# Shaping a minibinder for a HEAT repeat protein

A tryptophan flanked by two phenylalanines is the landmark of this site on a HEAT repeat domain-containing protein from a candidate division WOR-3 bacterium. Facing it is a helical minibinder of 79 residues. Every structure and binding effect described here is computed, not measured.

Target sequence: MKISIKTDKETLLKILKDGDINKKMKILNKLGDLSEADKIKILLKILEDNSWYLREQATQELAKFGSRIVPRLKKLCNKGFWFTRAAACRTLGEIGDLEGLSTIITLLLNDTNPTVIKEIKMAIKKMAEKNGDNFFIKLKELKDTLDLKKDIYAVLIECLPAFKEKLKEIFEIG

Starting binder: NLLKEFKKAYKEWLKLLKKTHMDDPRLKKILKKMKKLAKKIGKQAAAAGDSKAAAVIDKIMEAQDADKAYAILMAYLNQ

Predicted starting complex, target first:
């Protein structure tokens, strides 16, 4: 029997702060040692790491927790480097909870990074796919609340070409 | 030496990544440079009798990002 070193949240956070990529990759194998709450905290912190591989793995694991992590993902969409915002948008799309829609649309209006914009468009597609008519009900609310203009309409047509007539109705395009 | 050049290229990639986007051709150019250096390192290891070198290099050549390429090479060299 091998004796393993006990792992806790603070140890893994230190590795994320100070460790090289090889040490950081081992974090994924140590998540089972944590409570669910601490696991979520570590995974969210990984979305702030500059490693694409780590962020991709964290996105997949975070999506399994569903709607309960949406408020924390919404915060990440508005802060940090472009790769954190992109990963947060991707994760919101995988979860598909419409409570994230206002955040990703607001980010679409303000973000200039091409990769973030790409992930927003994919998240919009996934949210529409997962929610059906409820997506368009929510979009109508947001169109009014956020005063969305023709430039957003053009992007939404690109994201959701099969729903052109519904989008015309929502945006009152003649 | 080759390993120092490889590590330097990775640091350069990380610095550029923070201020650009995923499809930036400069990122792809740096990754290509890292792969070329890794291939040279693998040829030296194979010439020295390491039968595992070719398979390691094949995995590195398939990597889509510098983190994977770096991690695979470092794990091999530290075995």
């Amino acid at each position: 029997m091998k004796i393993s070193i006990k792992t806790d949240k603070e140890t893994l956070l230190k590795i994320l702060k100070d460790g090289d990529i090889n040490k950081k990759m081992k974090i994924l194998n140590k998540l089972g040692d944590l409570s669910e709450a601490d696991k979520i905290k570590i995974l969210l912190k990984i979305l702030e790491d500059n490693s694409w591989y780590l962020r991709e793995q964290a996105t997949q694991e975070l999506a399994k927790f569903g709607s309960r992590i949406v408020p924390r993902l919404k915060k990440l969409c508005n802060k940090g480097f472009w790769f954190t915002r992109a990963a947060a948008c991707r994760t919101l799309g995988e979860i598909g909870d419409l409570e994230g829609l206002s955040t990703i649309i607001t980010l679409l209006l303000n973000d200039t990074n091409p990769t973030v914009i790409k992930e927003i468009k994919m998240a919009i597609k996934k949210m529409a796919e997962k929610n059906g008519d409820n997506f368009f009900i929510k979009l109508k609310e947001l169109k009014d609340t956020l005063d969305l203009k023709k430039d957003i309409y053009a992007v939404l047509i690109e994201c959701l070409p099969a729903f052109k007539e519904k989008l015309k109705e929502i945006f009152e395009i003649g | 030496n080759l390993l120092k050049e490889f590590k330097k290229a990775y640091k350069e990639w990380l610095k550029l990544l923070k201020k650009t986007h995923m499809d930036d051709p400069r990122l792809k150019k740096i990754l290509k440079k890292m792969k070329k250096l890794a291939k040279k390192i693998g040829k030296q290891a194979a010439a020295a009798g390491d039968s595992k070198a070719a398979a390691v290099i094949d995995k590195i050549m398939e990597a889509q990002d510098a983190d994977k390429a770096y991690a695979i090479l470092m794990a091999y060299l530290n075995q």

The target's aromatic run is Phe81, Trp82 and Phe83. The site also includes Asn50 to Tyr53, Asn113 to Thr115, and a helical stretch from Ile21 to Lys26. Each candidate makes swaps in the parent, the best binder so far, and is compared with it.

## 1. p.Lys18Gln/p.Asp67Lys

Q: Binder Lys18, in helix 1, lies against target Phe81 and Phe83. Binder Asp67, in helix 4, touches target Ser51 and hydrogen-bonds to the Trp52 backbone. What happens when one charge is removed and the other reversed?

A: The pair is expected to reduce affinity, and no reliable pose emerges. Lysine cannot accept a hydrogen bond as aspartate does, which may contribute.

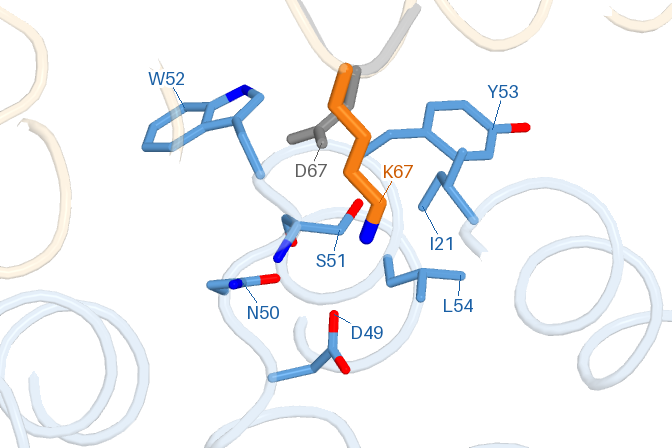
Binder p.Asp67Lys, laid onto the parent's pose near target Ser51 and Trp52, with the old side chain gray, the new one orange and target residues blue. Only one of the repeated predictions is pictured each time, with dashes for its possible hydrogen bonds; the text counts only contacts that most of the models share.

## 2. p.Lys18Leu/p.Asp67Thr

Q: How about leucine in place of the lysine beside target Phe81 and Phe83, with threonine replacing the aspartate bonded to target Trp52?

A: This combination is computed to be unfavorable. Leucine would seem a natural neighbor for aromatic rings, but the binder's placement is uncertain and neither swap can be singled out.

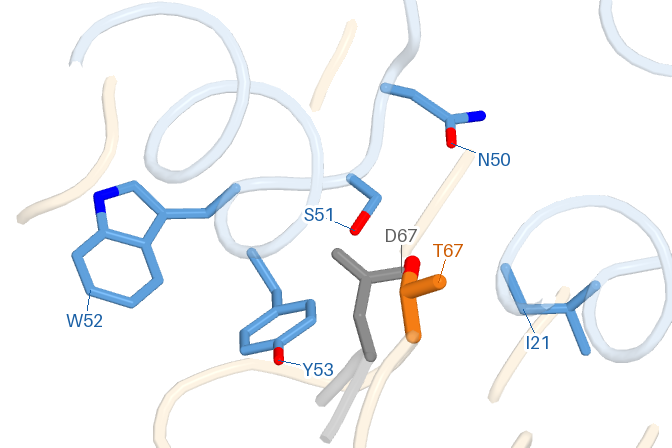
Binder p.Asp67Thr near target Asn50, Ser51 and Trp52.

## 3. p.Lys18Asp/p.Asp65Ala

Q: Binder Lys18 meets the target's phenylalanines, while binder Asp65, in a loop, only grazes target Trp52. What if they become aspartate and alanine?

A: Affinity is expected to fall, with no dependable pose. A short, charged aspartate may be a poor partner for aromatic rings, though losing Asp65 could also matter.

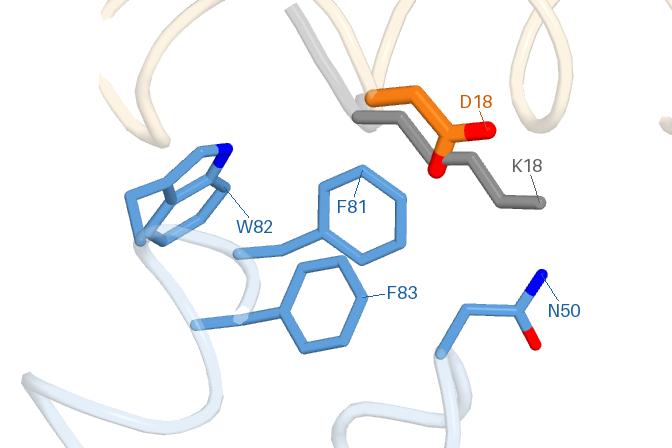
Binder p.Lys18Asp near target Phe81, Trp82 and Phe83.

## 4. p.Ala71Tyr

Q: Binder Ala71, in helix 4, touches target Met25 and makes a backbone hydrogen bond with target Asn22. How does tyrosine fare here?

A: The swap is computed to be about neutral, so the parent stays. The pose is too doubtful to say where the ring settles.

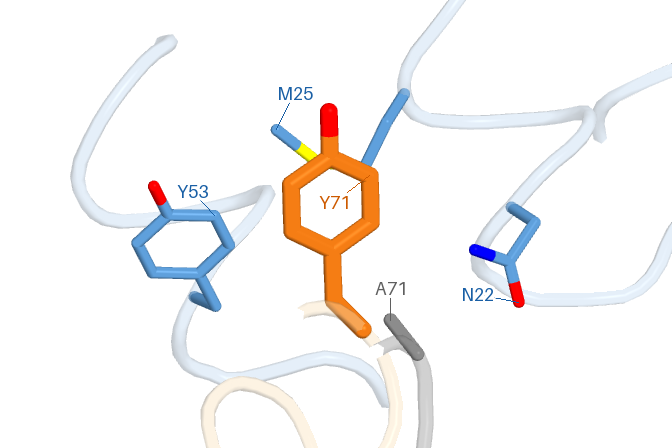
Binder p.Ala71Tyr near target Asn22, Met25 and Tyr53.

## 5. p.Leu17Lys/p.Tyr70Gln

Q: Binder Leu17 nestles against target Asn50, Trp82 and Phe83, with a backbone hydrogen bond to Trp82. Binder Tyr70 rests on target Ile21. What do polar replacements do?

A: They are expected to reduce affinity, and the docking is unresolved. Both give up hydrophobic surface facing nonpolar target groups, a plausible cost.

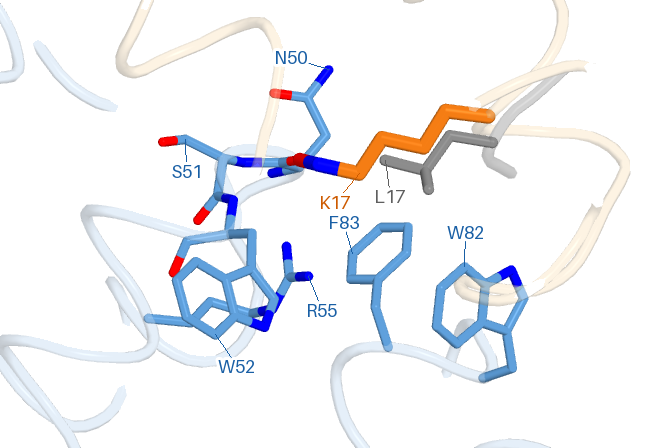
Binder p.Leu17Lys near target Asn50, Trp82 and Phe83.

## 6. p.Thr20Met

Q: Binder Thr20, in the loop after helix 1, makes backbone hydrogen bonds with target Trp82 and Asn113. Does its side chain matter?

A: Methionine alone is computed to be unfavorable. There is no trustworthy pose, but threonine's small, polar side chain may help shape the loop for those bonds.

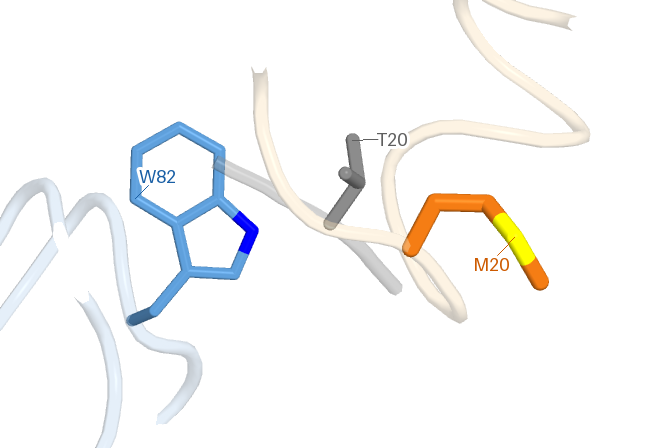
Binder p.Thr20Met beside target Trp82.

## 7. p.Thr20Ile/p.Asp67Trp

Q: Binder Thr20 bonds to target Trp82 and Asn113, and binder Asp67 to target Trp52. What if both become hydrophobic?

A: Reduced affinity is expected, without a settled binding mode. Isoleucine keeps threonine's branching but lacks its hydroxyl, and tryptophan may crowd target Ser51. Either could be responsible.

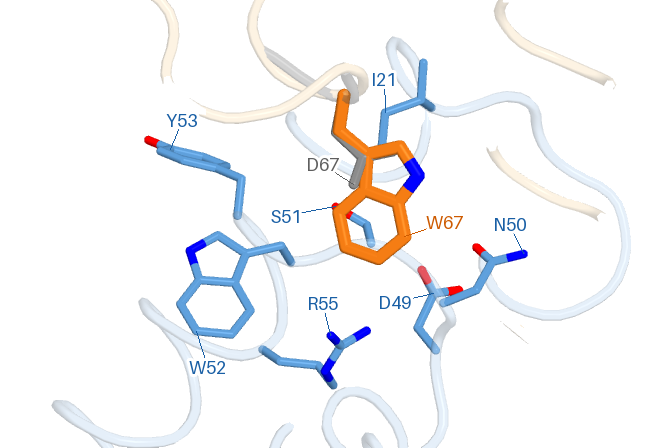
Binder p.Asp67Trp, laid onto the parent's pose near target Asn50, Ser51 and Trp52.

## 8. p.Tyr10Met/p.Leu17Trp

Q: Binder Tyr10 just brushes target Ile21, whereas binder Leu17 sits against target Asn50, Trp82 and Phe83. How do methionine and tryptophan compare?

A: The computed effect is unfavorable, and the complex cannot be placed with confidence. Tryptophan may be too large for leucine's niche, although the Tyr10 swap clouds that reading.

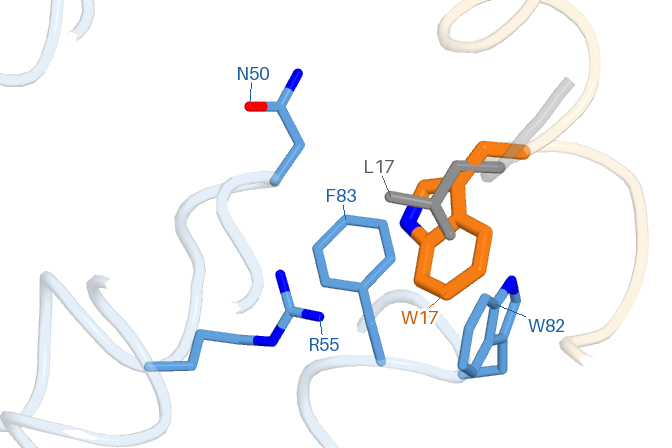
Binder p.Leu17Trp near target Asn50, Trp82 and Phe83.

## 9. p.Leu14Ile/p.Lys18Ala

Q: Binder Leu14 touches target Asn50, and one turn along, Lys18 touches target Phe81 and Phe83. What follows from reshaping one and shortening the other?

A: These swaps are expected to reduce affinity. With the pose in doubt, contacts offer no explanation.

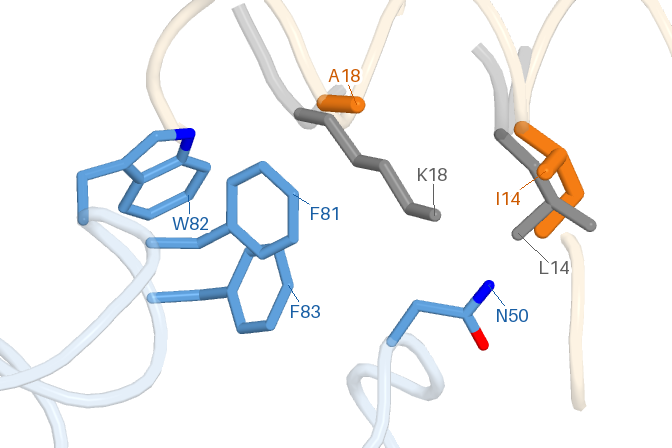
Binder p.Leu14Ile/p.Lys18Ala near target Asn50, Phe81 and Phe83.

## 10. p.Asp67Thr/p.Ala75Glu

Q: Binder Asp67 contacts target Ser51 and Trp52, while binder Ala75, farther along helix 4, hardly reaches target Asn22. What do threonine and glutamate do together?

A: They are expected to enhance affinity greatly, and this candidate becomes the parent. Thr67 hydrogen-bonds to target Asn50 and still touches Ser51. Glu75 forms a salt bridge with target Lys26 and leans on Asn22, making a backbone hydrogen bond there as binder Ala71 loses its own. Binder Asp65 now hydrogen-bonds to target Ser51 and the Trp52 backbone.

Helix 4 thus appears secured at two separate spots, with Asp65 taking over Asp67's former role. Thr67 also featured in unfavorable candidate 2 with a different partner, and neither swap is tested alone, so the credit belongs to the pair.

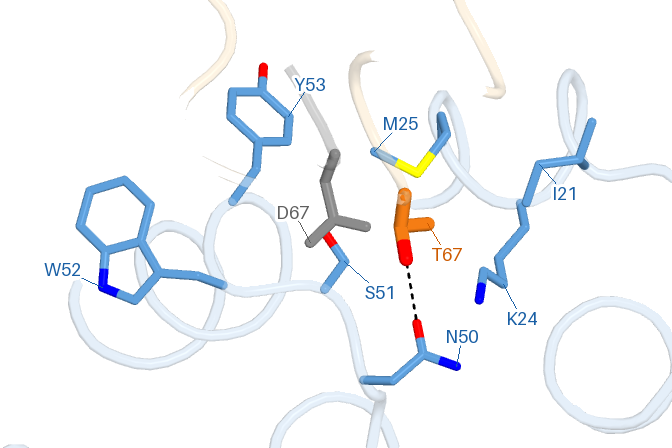
Binder p.Asp67Thr near target Asn50, Ser51 and Trp52.

## 11. p.Ala71Tyr

Q: In the new parent, binder Ala71 touches target Met25. What does tyrosine do in this setting?

A: It is computed to be strongly unfavorable. The ring reaches target Asn22 as well as Met25, but binder Glu75 loses its packing against Asn22, and Asp65 its packing against Ser51. The bulk may displace its neighbors here, though candidate 4 shows that the cost depends on context.

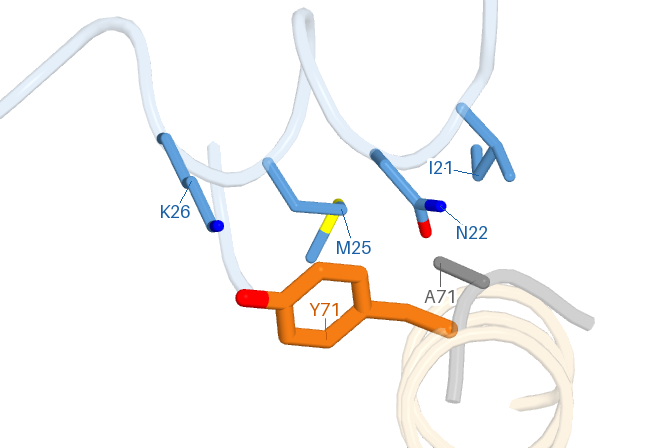
Binder p.Ala71Tyr near target Ile21, Asn22, Met25 and Lys26.

## 12. p.Lys18Pro

Q: Binder Lys18 now contacts just Phe81 on the target. What happens with proline, late in helix 1?

A: The swap is expected to enhance affinity and is carried forward. Pro18 touches the same Phe81, so the contacts do not explain the gain. Proline's ring may sit well on the aromatic face, or its restricted backbone may shape the helix's end. Earlier replacements here all came with second swaps in another parent, so they make imperfect comparisons.

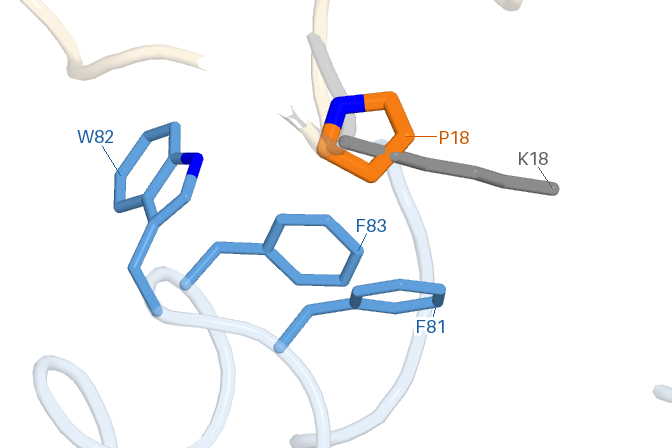
Binder p.Lys18Pro near target Phe81, Trp82 and Phe83.

## 13. p.Met22Ala/p.Ala71Tyr

Q: Binder Met22, in the loop, touches target Trp52, Trp82 and Thr115, with a backbone hydrogen bond to Thr115. Binder Ala71 meets target Ile21 and Met25. What if one shrinks and the other grows?

A: Expected affinity is essentially unchanged, and the parent is kept. Binder Ala22 gives up Trp52 but retains the other contacts. Tyr71 adds target Asn22 and Lys26, while binder Glu75 again loses its packing against Asn22. Gains and losses may cancel.

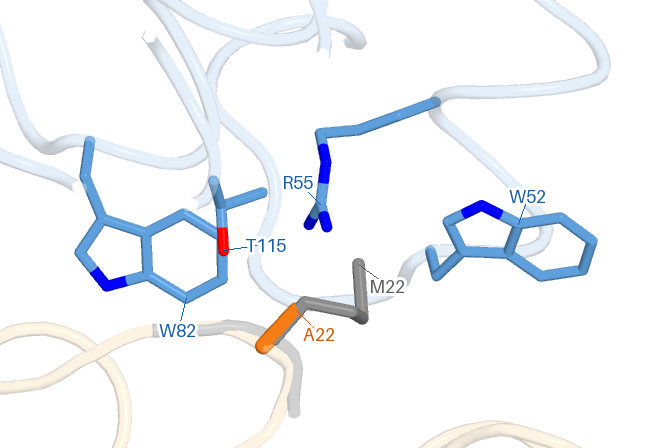
Binder p.Met22Ala near target Trp52, Trp82 and Thr115.

## 14. p.Met22Ser

Q: Binder Met22 spans target Trp52, Trp82 and Thr115. How does serine do on its own?

A: It is computed to be roughly neutral and is not adopted. Ser22 loses Trp52, keeps the remaining contacts and adds a hydrogen bond to Thr115. Methionine's length therefore seems dispensable.

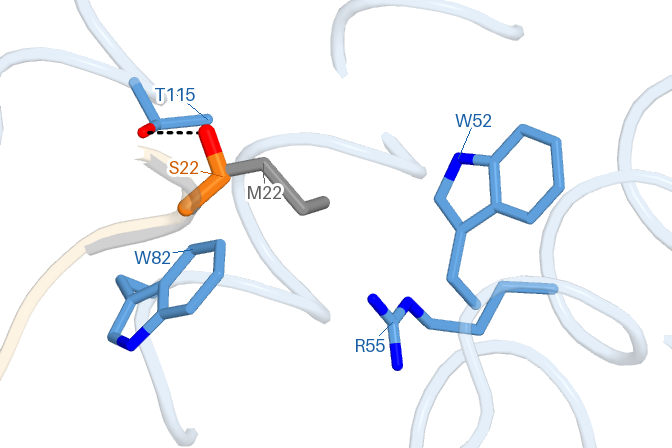
Binder p.Met22Ser near target Trp52, Trp82 and Thr115.

## 15. p.His21Asn/p.Met22Ala

Q: Binder His21 rests against target Pro114, next to Met22 and its contacts with target Trp52, Trp82 and Thr115. What if both loop residues get smaller?

A: The pair is computed to be favorable and becomes the parent. Binder Asn21 still touches Pro114, and Ala22 keeps Trp82 and Thr115, including the backbone bond. With no new contact to explain the gain, a better-fitting loop is only a guess, and neither swap is isolated.

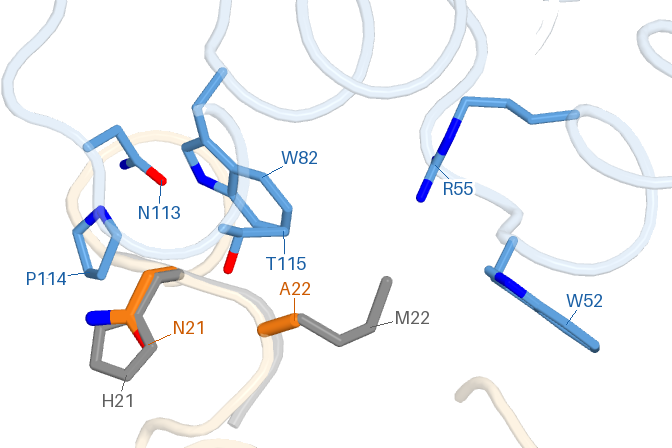
Binder p.His21Asn/p.Met22Ala near target Trp82, Pro114 and Thr115.

## 16. p.Leu17Ile/p.Thr20Pro

Q: Binder Leu17 lies against target Asn50, Trp82 and Phe83. Both it and Thr20 make backbone hydrogen bonds with Trp82, and Thr20 also bonds to target Asn113. What do isoleucine and proline bring?

A: They are expected to reduce affinity sharply, and no credible pose remains. Proline lacks a backbone NH and restricts the loop, while isoleucine branches closer to the backbone than leucine. Either might upset the fit around Trp82.

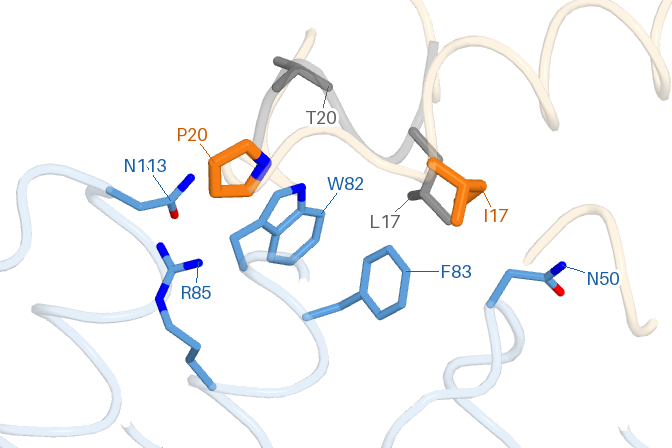
Binder p.Leu17Ile/p.Thr20Pro, laid onto the parent's pose near target Trp82, Phe83 and Asn113.

## The resulting binder

Candidate 15 is the best overall, carrying p.Lys18Pro/p.His21Asn/p.Met22Ala/p.Asp67Thr/p.Ala75Glu. Its interface is modelled with confidence, and its expected affinity is far above that of the starting binder.

Final sequence: NLLKEFKKAYKEWLKLLPKTNADDPRLKKILKKMKKLAKKIGKQAAAAGDSKAAAVIDKIMEAQDATKAYAILMEYLNQ

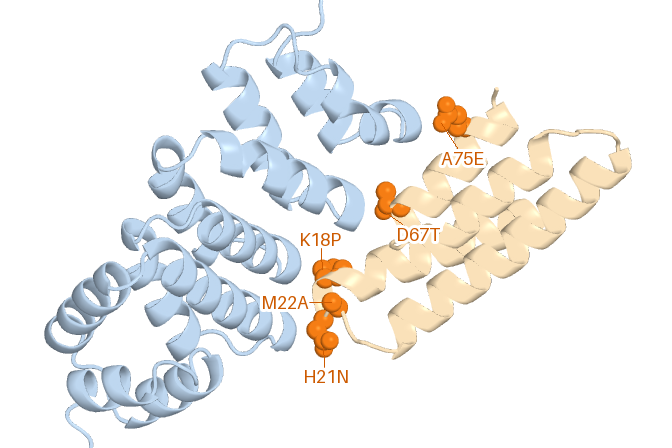
The final complex, with the target pale blue, the binder pale orange and side chains that differ from the start as orange spheres.

## What this target wants

Around target Trp82, the predictions favor binder Leu17 for hydrophobic packing and Thr20 for a loop that makes backbone hydrogen bonds. Every candidate altering either is computed to be unfavorable, though only p.Thr20Met is tested alone. They also favor Pro18 against target Phe81, and the compact binder pair Asn21 and Ala22 beside target Pro114 and Thr115.

In and just before helix 4, the predictions favor polar complementarity: binder Asp65 bonding to target Ser51 and the Trp52 and Tyr53 backbone, Thr67 bonding to target Asn50, and acidic Glu75 facing target Lys26. Between these anchors, binder Tyr70, Ala71 and Met74 cover target Ile21 with nonpolar surface.

Extra bulk is best avoided. Large replacements at binder positions 17, 20 and 67 appear only in candidates computed to be unfavorable, and tyrosine at 71 is at best neutral in the predictions, even where it touches more of the target.